Q: The target is a restriction endonuclease from Flavobacterium: MKSNIQAHLPKQIIVETSSENLYIVDYKKINGGDVEVLEDEPDVNYVHLKNAEGVCVCFTGFKDNALEIEAGFYSQQCECVVFPESCIETDWVLFIECKYSKDLKTASDVKNGYPKKMIDQVVESVKYFRGREIIGSNKRVNGILAIPTLMEEFSAFMFSPDLFLEILLQHKVKIRATNSAIIKSEKRITI

The starting nanobody, numbered sequentially like the target, is: QVQLQESGGGLVQAGGSLRLSCAASGSIDPIFYMGWYRQAPGKQREFVAISRSEREYYAGSVKGRFTISRDNAKNTVYLQMNSLEPEDTAVYYCNVEINGKRYWGQGTQVTVSA

In silico complex, binder last:
């Protein structure tokens, strides 16, 4: 996986870490910066990866237009991907989409298509990685949809469980709406 | 050992239509995109259209006149070319990407007479 990212996406920077807590921040929404992984708790809202076992993981954040298709066309993309440094086919992979909205009504507005857009950004990123064999074409992967500025109850207002089941069956992506995940080993992640 | 079989080229009058097809074979790996490029005499090969997943992308010069479609069960891509103009005269090449490598057909001639 790591070498395939470097081959197909040579501008991507891969960060390796085994810190017991990983804090993911989309600074594009805060100060126009990048999507980053931090080892110390920041003073801004974050996605929290709990890594009590100290699993060595790779993180890569997507800048704008990171997933090039051909002739200057780009795929929709999530914010980042996290995976074990071991890069074994049976290891978990996590795709993360996040939005920074403090208003649940604005975030859930059907007219803006916000819940569908977050899902599309994850699913299209997964399809991109499968289509270029960065991950196996039949590999089941994990996705989280995060709104770090809201309490985790946002999932009850924005997403139906039936929709997540449909995505799992159609796209082999286990999706959850949450601001955190628990890394248990190279083989196990709880979302 | 990837093989591309193109068909559907020919001579047509301006305002006419043609449908190109290209079937890909010889690979068990997933196809990332299928598409079409063209090359007029003395010019560089230029992008026409691509199909990836369920999305289509077009060069500005053909948008609204050409339609790309794909039959994934047959690994076949089609280019419906409507309202053809003399400037569309070129050799049309099928193009696919498989595992980061680009493959090209032998080309099919399209000639649009005034």
């Amino acid at each position: 996986m790591k070498s395939n990212i470097q081959a197909h996406l040579p501008k991507q920077i891969i960060v390796e870490t085994s810190s017991e807590n990983l804090y993911i921040v989309d600074y594009k929404k805060i100060n126009g910066g990048d999507v980053e992984v931090l080892e110390d708790e920041p003073d801004v809202n974050y996605v929290h990866l709990k890594n009590a076992e100290g699993v060595c993981v790779c993180f890569t954040g997507f800048k704008d237009n990171a997933l090039e298709i051909e002739a200057g066309f780009y795929s929709q993309q999530c914010e980042c991907v996290v995976f074990p440094e071991s890069c074994i086919e049976t290891d978990w992979v996590l795709f993360i989409e996040c939005k920074y909205s403090k208003d649940l009504k604005t975030a859930s507005d059907v007219k803006n298509g916000y819940p569908k857009k977050m899902i599309d950004q994850v699913v299209e990123s997964v399809k991109y990685f499968r289509g270029r064999e960065i991950i196996g074409s039949n590999k089941r992967v994990n996705g989280i949809l995060a709104i770090p500025t809201l309490m985790e109850e946002f999932s009850a207002f924005m997403f139906s469980p039936d929709l997540f089941l449909e995505i799992l069956l159609q796209h082999k992506v286990k999706i959850r709406a949450t601001n955190s995940a628990i890394i248990k080993s190279e083989k196990r992640i709880t979302i | 050992q990837v093989q591309l079989q193109e068909s559907g080229g020919g001579l047509v009058q301006a305002g006419g239509s043609l449908r190109l097809s290209c079937a890909a074979s010889g690979s068990i790996d997933p196809i990332f995109y299928m598409g079409w490029y063209r090359q007029a005499p003395g010019k560089q090969r230029e992008f026409v259209a691509i199909s990836r997943s369920e999305r289509e992308y077009y060069a500005g010069s053909v948008k609204g006149r050409f339609t790309i479609s794909r039959d994934n069960a047959k690994n076949t891509v089609y280019l419906q070319m409507n309202s053809l103009e003399p400037e569309d005269t070129a050799v049309y090449y099928c193009n696919v990407e498989i595992n980061g490598k680009r493959y090209w057909g032998q080309g099919t001639q399209v000639t649009v007479s005034a």

A: All structures and outcomes here are predictions, with no experimental test behind them.

Q: What does F32M do in the binder's CDR1?

A: F32 rests against target residues I69, Y128, G131 and R132. With methionine, predicted affinity is far lower than at the start. The model finds no reliable pose, perhaps because a flexible chain cannot replace a flat ring there.

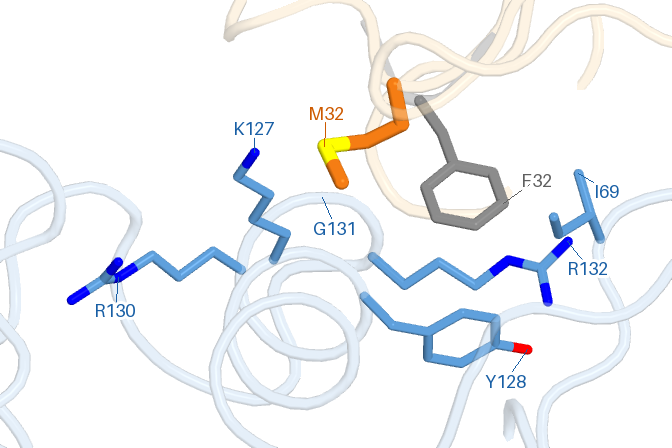
F32M overlaid on the earlier pose, with the old side chain gray, the new one orange, and target residues including I69, Y128 and R132 blue. In every panel, a dashed line is a polar contact in that particular model; the text counts only contacts that most of the models share.

Q: What about P30N, in the same loop?

A: P30 has no consistent contact with the target. Predicted binding is improved, and this design becomes the current lead. N30 hydrogen-bonds to the backbone of target R130, while binder S53 gains a hydrogen bond to target E124. Asparagine offers a donor that proline lacks, and may also let the loop settle differently.

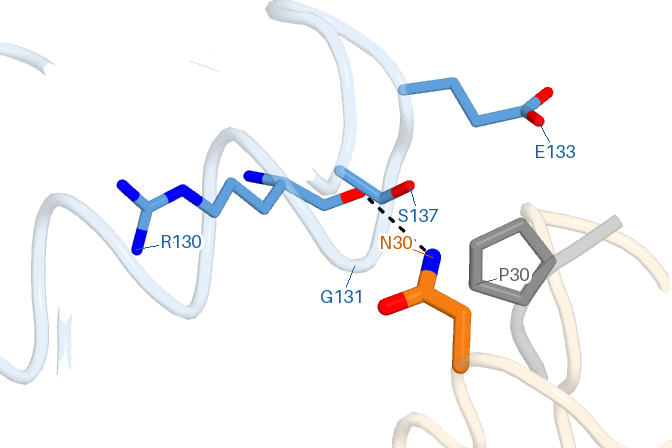
P30N beside target R130, G131 and E133.

Q: With N30 in place, how does F32Y fare?

A: It adds a hydroxyl to the ring lying against target I69, Y128, G131 and R132. The result is a large predicted loss. No dependable pose emerges, which suggests that the site lacks either room or a partner for the hydroxyl.

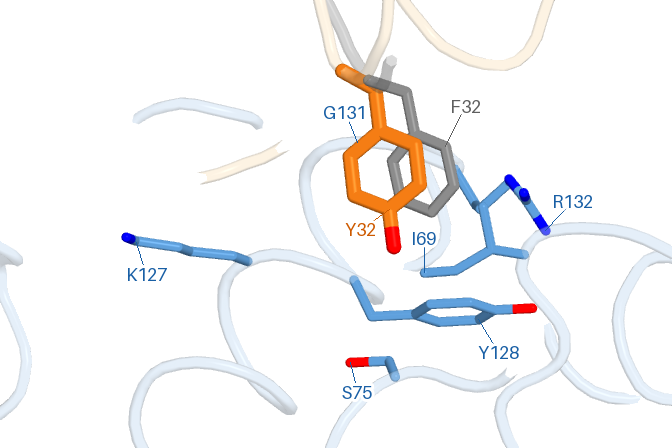
F32Y with target I69, Y128, G131 and R132.

Q: And Y33T, next door?

A: Binder Y33 leans on target E70. Threonine makes the design much less likely to bind, by the model. Its placement is uncertain, but a short, branched side chain probably cannot reach the loop that tyrosine covers.

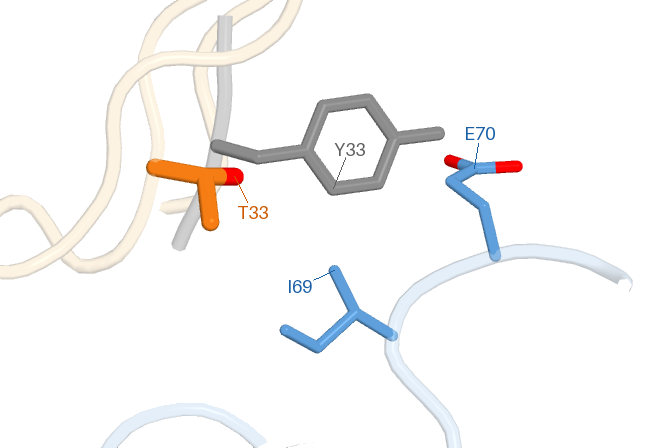
Y33T near target I69 and E70.

Q: What happens with Y33N?

A: The ring against target E70 now gives way to a small amide. Predicted affinity decreases sharply. Again there is no trustworthy pose, so a polar group seems a poor substitute for tyrosine's broad surface.

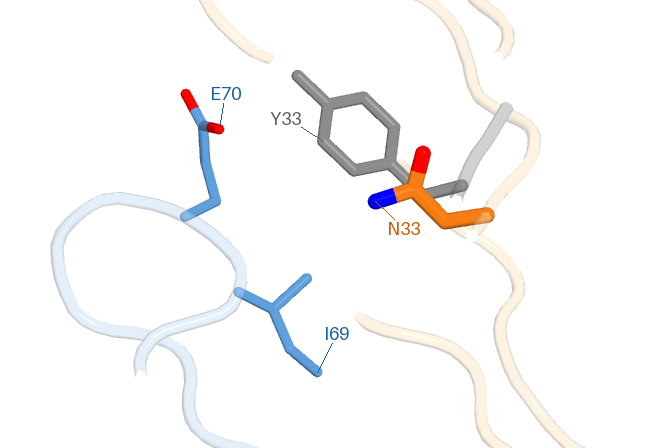
Y33N near target I69 and E70.

Q: How about F32S?

A: This removes the ring between target I69 and the helix carrying Y128, G131 and R132. Predicted binding is greatly reduced. The model cannot place the binder with confidence; serine presumably leaves that space unfilled.

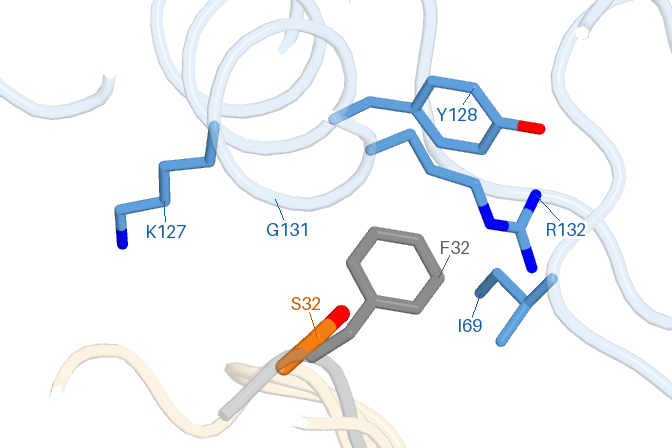
F32S overlaid on the earlier pose, with target I69, Y128 and R132.

Q: In CDR2, what does Y57M change?

A: Y57 lies against target I69 and F73. Predicted binding is essentially unchanged, so the current lead keeps tyrosine. M57 touches target G72 and F73, binder Y33 reaches target I69, and binder I50 meets target E70 and F73. However, binder N30 loses its bond to target R130, and binder F47 leaves target F73. These shifts may cancel out.

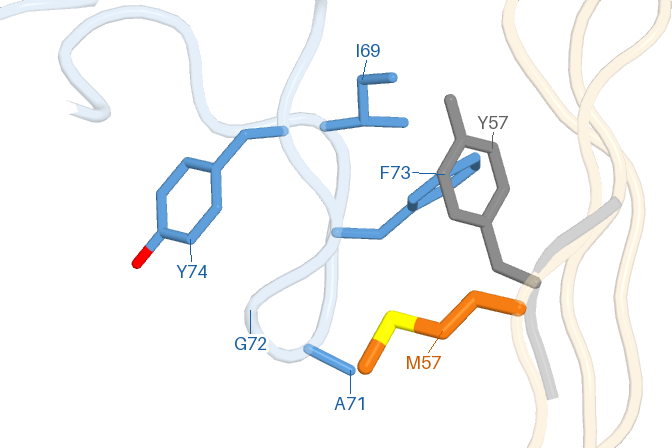
Y57M with target I69, G72 and F73.

Q: And I50S, also in CDR2?

A: I50 only grazes target I69 and E70. With serine, predicted affinity is much lower. No reliable pose results, and such light contacts do not explain the drop. Isoleucine may support neighbouring binder side chains.

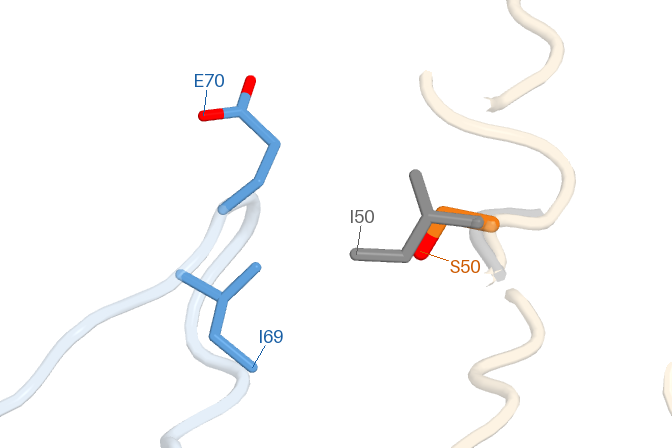
I50S overlaid on the earlier pose, near target I69 and E70.

Q: What if S53R and E97F come together?

A: S53 in CDR2 hydrogen-bonds to target E124, and E97 in CDR3 forms a salt bridge with target R132. The pair brings a large predicted loss and leaves the pose unresolved. Removing the salt bridge is a plausible cause, though this design cannot separate the mutations.

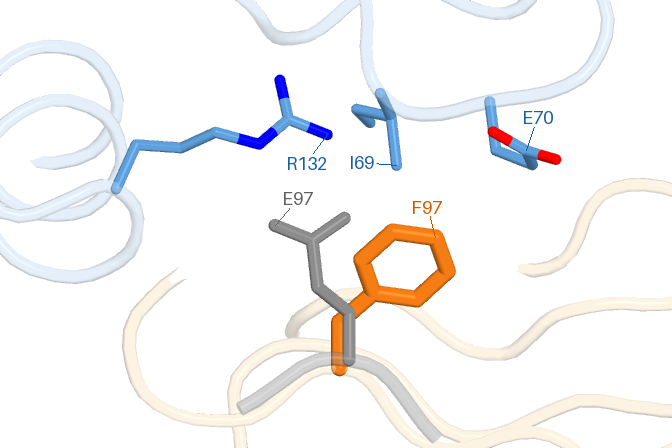
E97F overlaid on the earlier pose, with target I69, E70 and R132.

Q: What does N30G do?

A: N30 holds the backbone of target R130 through a hydrogen bond. Predicted affinity decreases, so asparagine stays. Glycine merely brushes target G131, and the bond from binder S53 to target E124 disappears too. Since both glycine and proline trail asparagine, the amide itself probably helps.

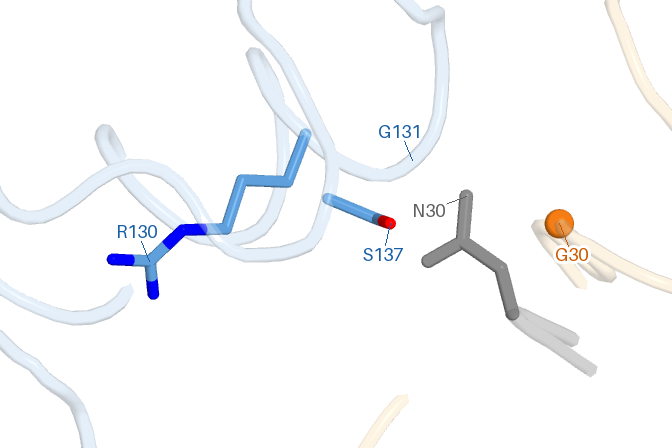
N30G beside target R130 and G131.

Q: How do R55I and E97I fare as a pair?

A: R55 in CDR2 makes only glancing contact with target Q76, while E97 pairs with target R132. By the model, this design is far less likely to bind. It has no convincing pose. Both designs that remove E97 suffer, which hints that its charge matters, although R55I may contribute.

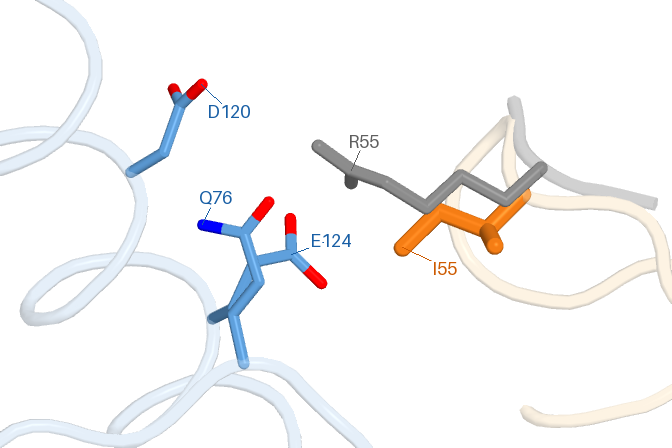
R55I overlaid on the earlier pose, with target Q76, D120 and E124.

Q: And F32L with Y33S?

A: These replace the CDR1 rings that meet target I69 and the helix (F32) and target E70 (Y33). Predicted binding is severely reduced. The binder's position is uncertain, and either mutation could be responsible, given the single substitutions at both sites.

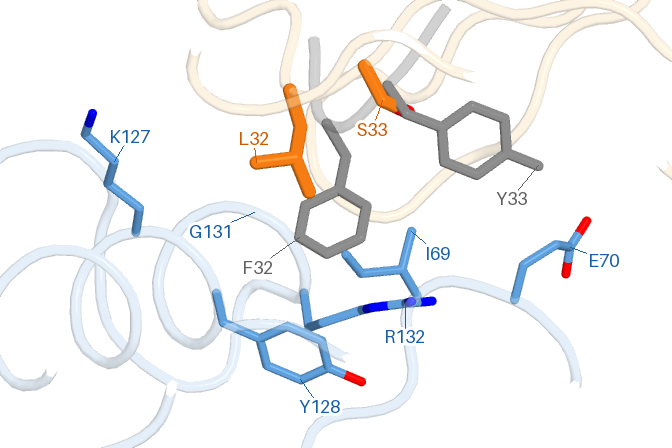
F32L and Y33S with target I69, E70, Y128 and R132.

Q: What comes of R102K in CDR3?

A: R102 forms a salt bridge with target E70. Lysine gives a predicted gain and joins N30 in the current lead. K102 keeps the bridge, and binder N30 now also rests on target G131. The smaller charged group may fit better beside E70, though the contacts offer no clear explanation.

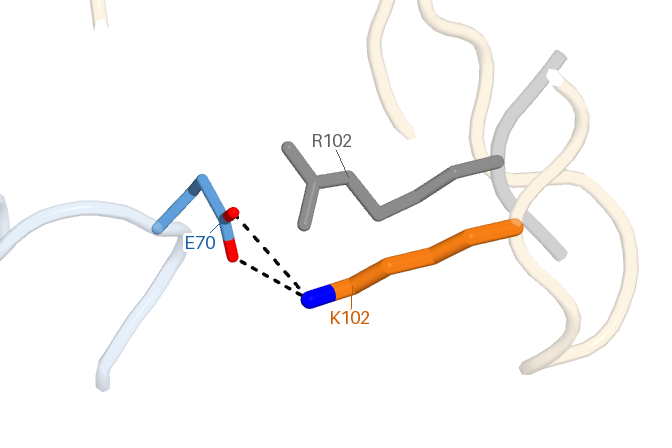
R102K beside target E70.

Q: What does S53R do alone?

A: It replaces the serine hydrogen-bonded to target E124. Predicted affinity is about the same, and S53 stays. R53 forms a salt bridge with E124 but presses against the positively charged target K127. Binder R52 loses its own bridge to E124, and binder N30 loses its packing against target G131. One bridge apparently just replaces another, which points to E97F as the likelier culprit in the earlier pair.

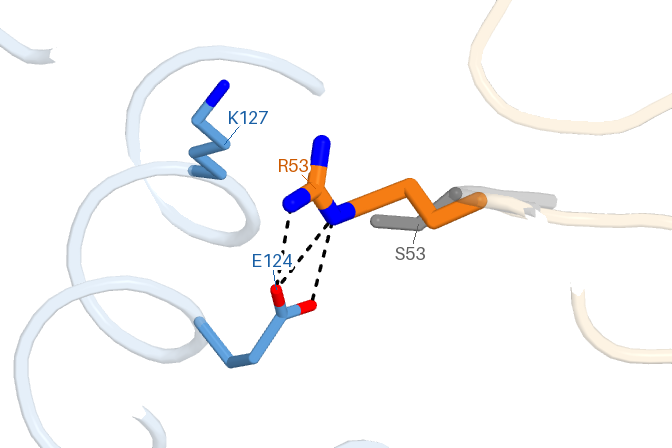
S53R with target E124 and K127.

Q: How does F32K fare?

A: It puts a charged chain where phenylalanine meets target I69, Y128, G131 and R132. Predicted affinity decreases steeply. The model settles on no firm pose, plausibly because burying a positive charge near R132 is costly.

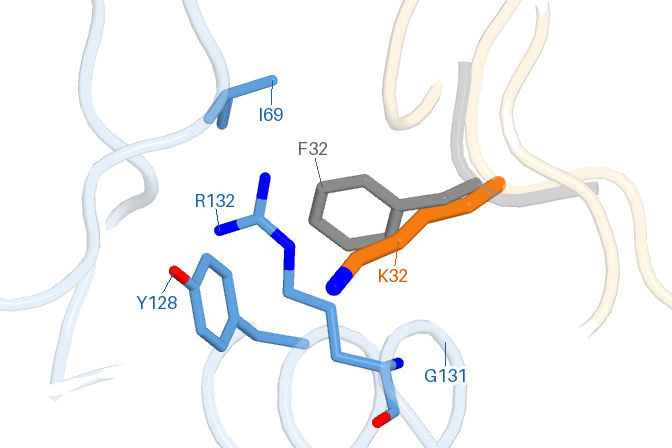
F32K overlaid on the earlier pose, with target I69, Y128, G131 and R132.

Q: What about R52Y with Y57F in CDR2?

A: R52 touches target I69 and forms a salt bridge with target E124; Y57 covers target I69 and F73. Predicted affinity increases, and both mutations enter the current lead. Y52 sits against target I69 and S75, F57 keeps its predecessor's contacts, and binder Y33 now reaches I69 too. Aromatic packing around I69 may outweigh losing the salt bridge and binder N30's bond to target R130, but neither mutation can take sole credit.

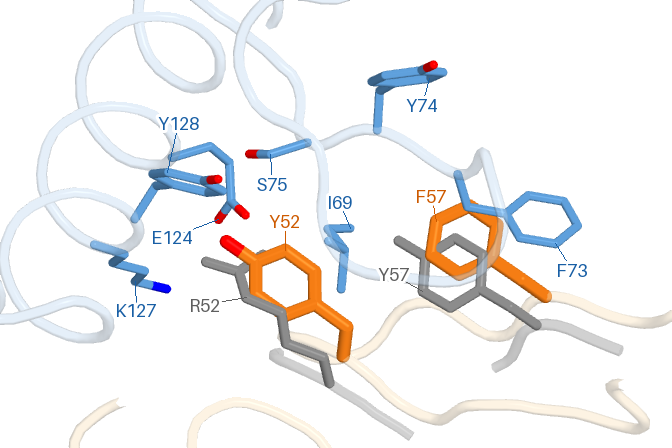
R52Y and Y57F with target I69, F73, S75 and E124.

Q: And F32Y combined with N99Y?

A: F32 contacts target I69, Y128, G131 and R132, while N99 in CDR3 touches target E133. The predicted loss is large, so the current lead stands. Y99 lies against target E133 and S137, hydrogen-bonding to S137 and, backbone to backbone, to G131. Binder Y33, S53 and G100 gain hydrogen bonds to target E70, K127 and G131, respectively. But Y32 now touches only target K127, and binder Y33, F47 and Y52 lose packing on target E70, A71 and S75. The new bonds seemingly cannot repay displacing the ring at 32, consistent with F32Y alone.

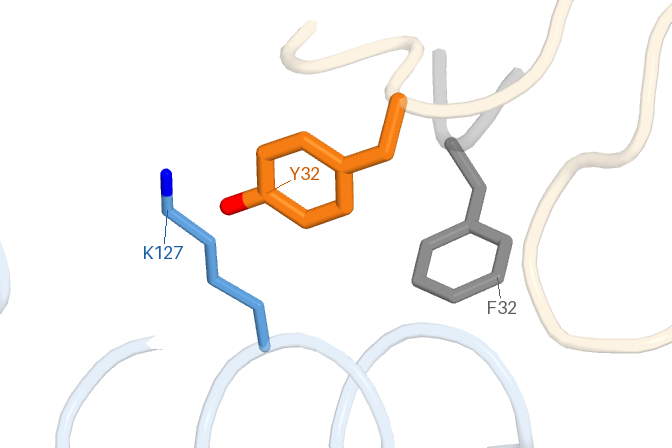
F32Y beside target K127, with the old binder overlaid on the new pose.

Q: Which design ranks highest overall?

A: The one carrying P30N, R52Y, Y57F and R102K. Its predicted affinity is far higher than the start's, and the model is moderately confident of its interface. Its sequence is: QVQLQESGGGLVQAGGSLRLSCAASGSIDNIFYMGWYRQAPGKQREFVAISYSEREFYAGSVKGRFTISRDNAKNTVYLQMNSLEPEDTAVYYCNVEINGKKYWGQGTQVTVSA

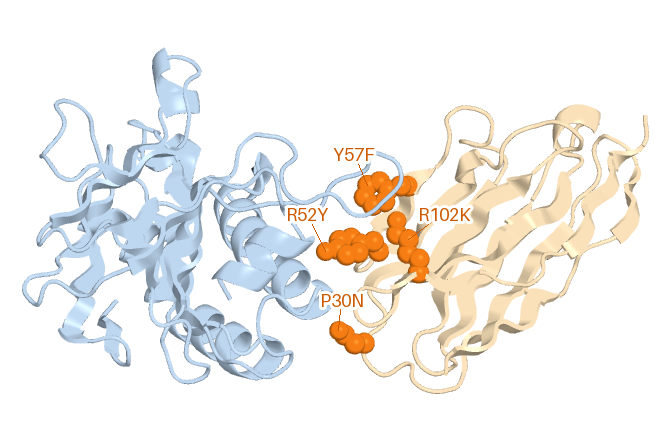
The final complex, with the target pale blue, the binder pale orange and side chains that differ from the start as orange spheres.

Q: What does this target want from a binder?

A: The predictions favor aromatic packing around target I69. Binder F32 spans I69 and the helix carrying Y128, and no replacement tried is tolerated, even tyrosine. Binder Y33 covers target I69 and E70, Y52 and F57 also flank I69, and framework F47 meets target A71 and F73. Position 57 appears more forgiving, accepting methionine.

Around that core, they favor matched polar partners. Binder E97 pairs with target R132, while K102 and framework Y37 engage target E70. Binder S53 hydrogen-bonds to target E124, and in the final design N30 and R55 bond to the target backbone at G131 and Y74.

They argue against altering F32, shrinking Y33 or I50 to small polar residues and, less certainly, making E97 hydrophobic. Extra hydrogen bonds do not appear to make up for disrupted core packing.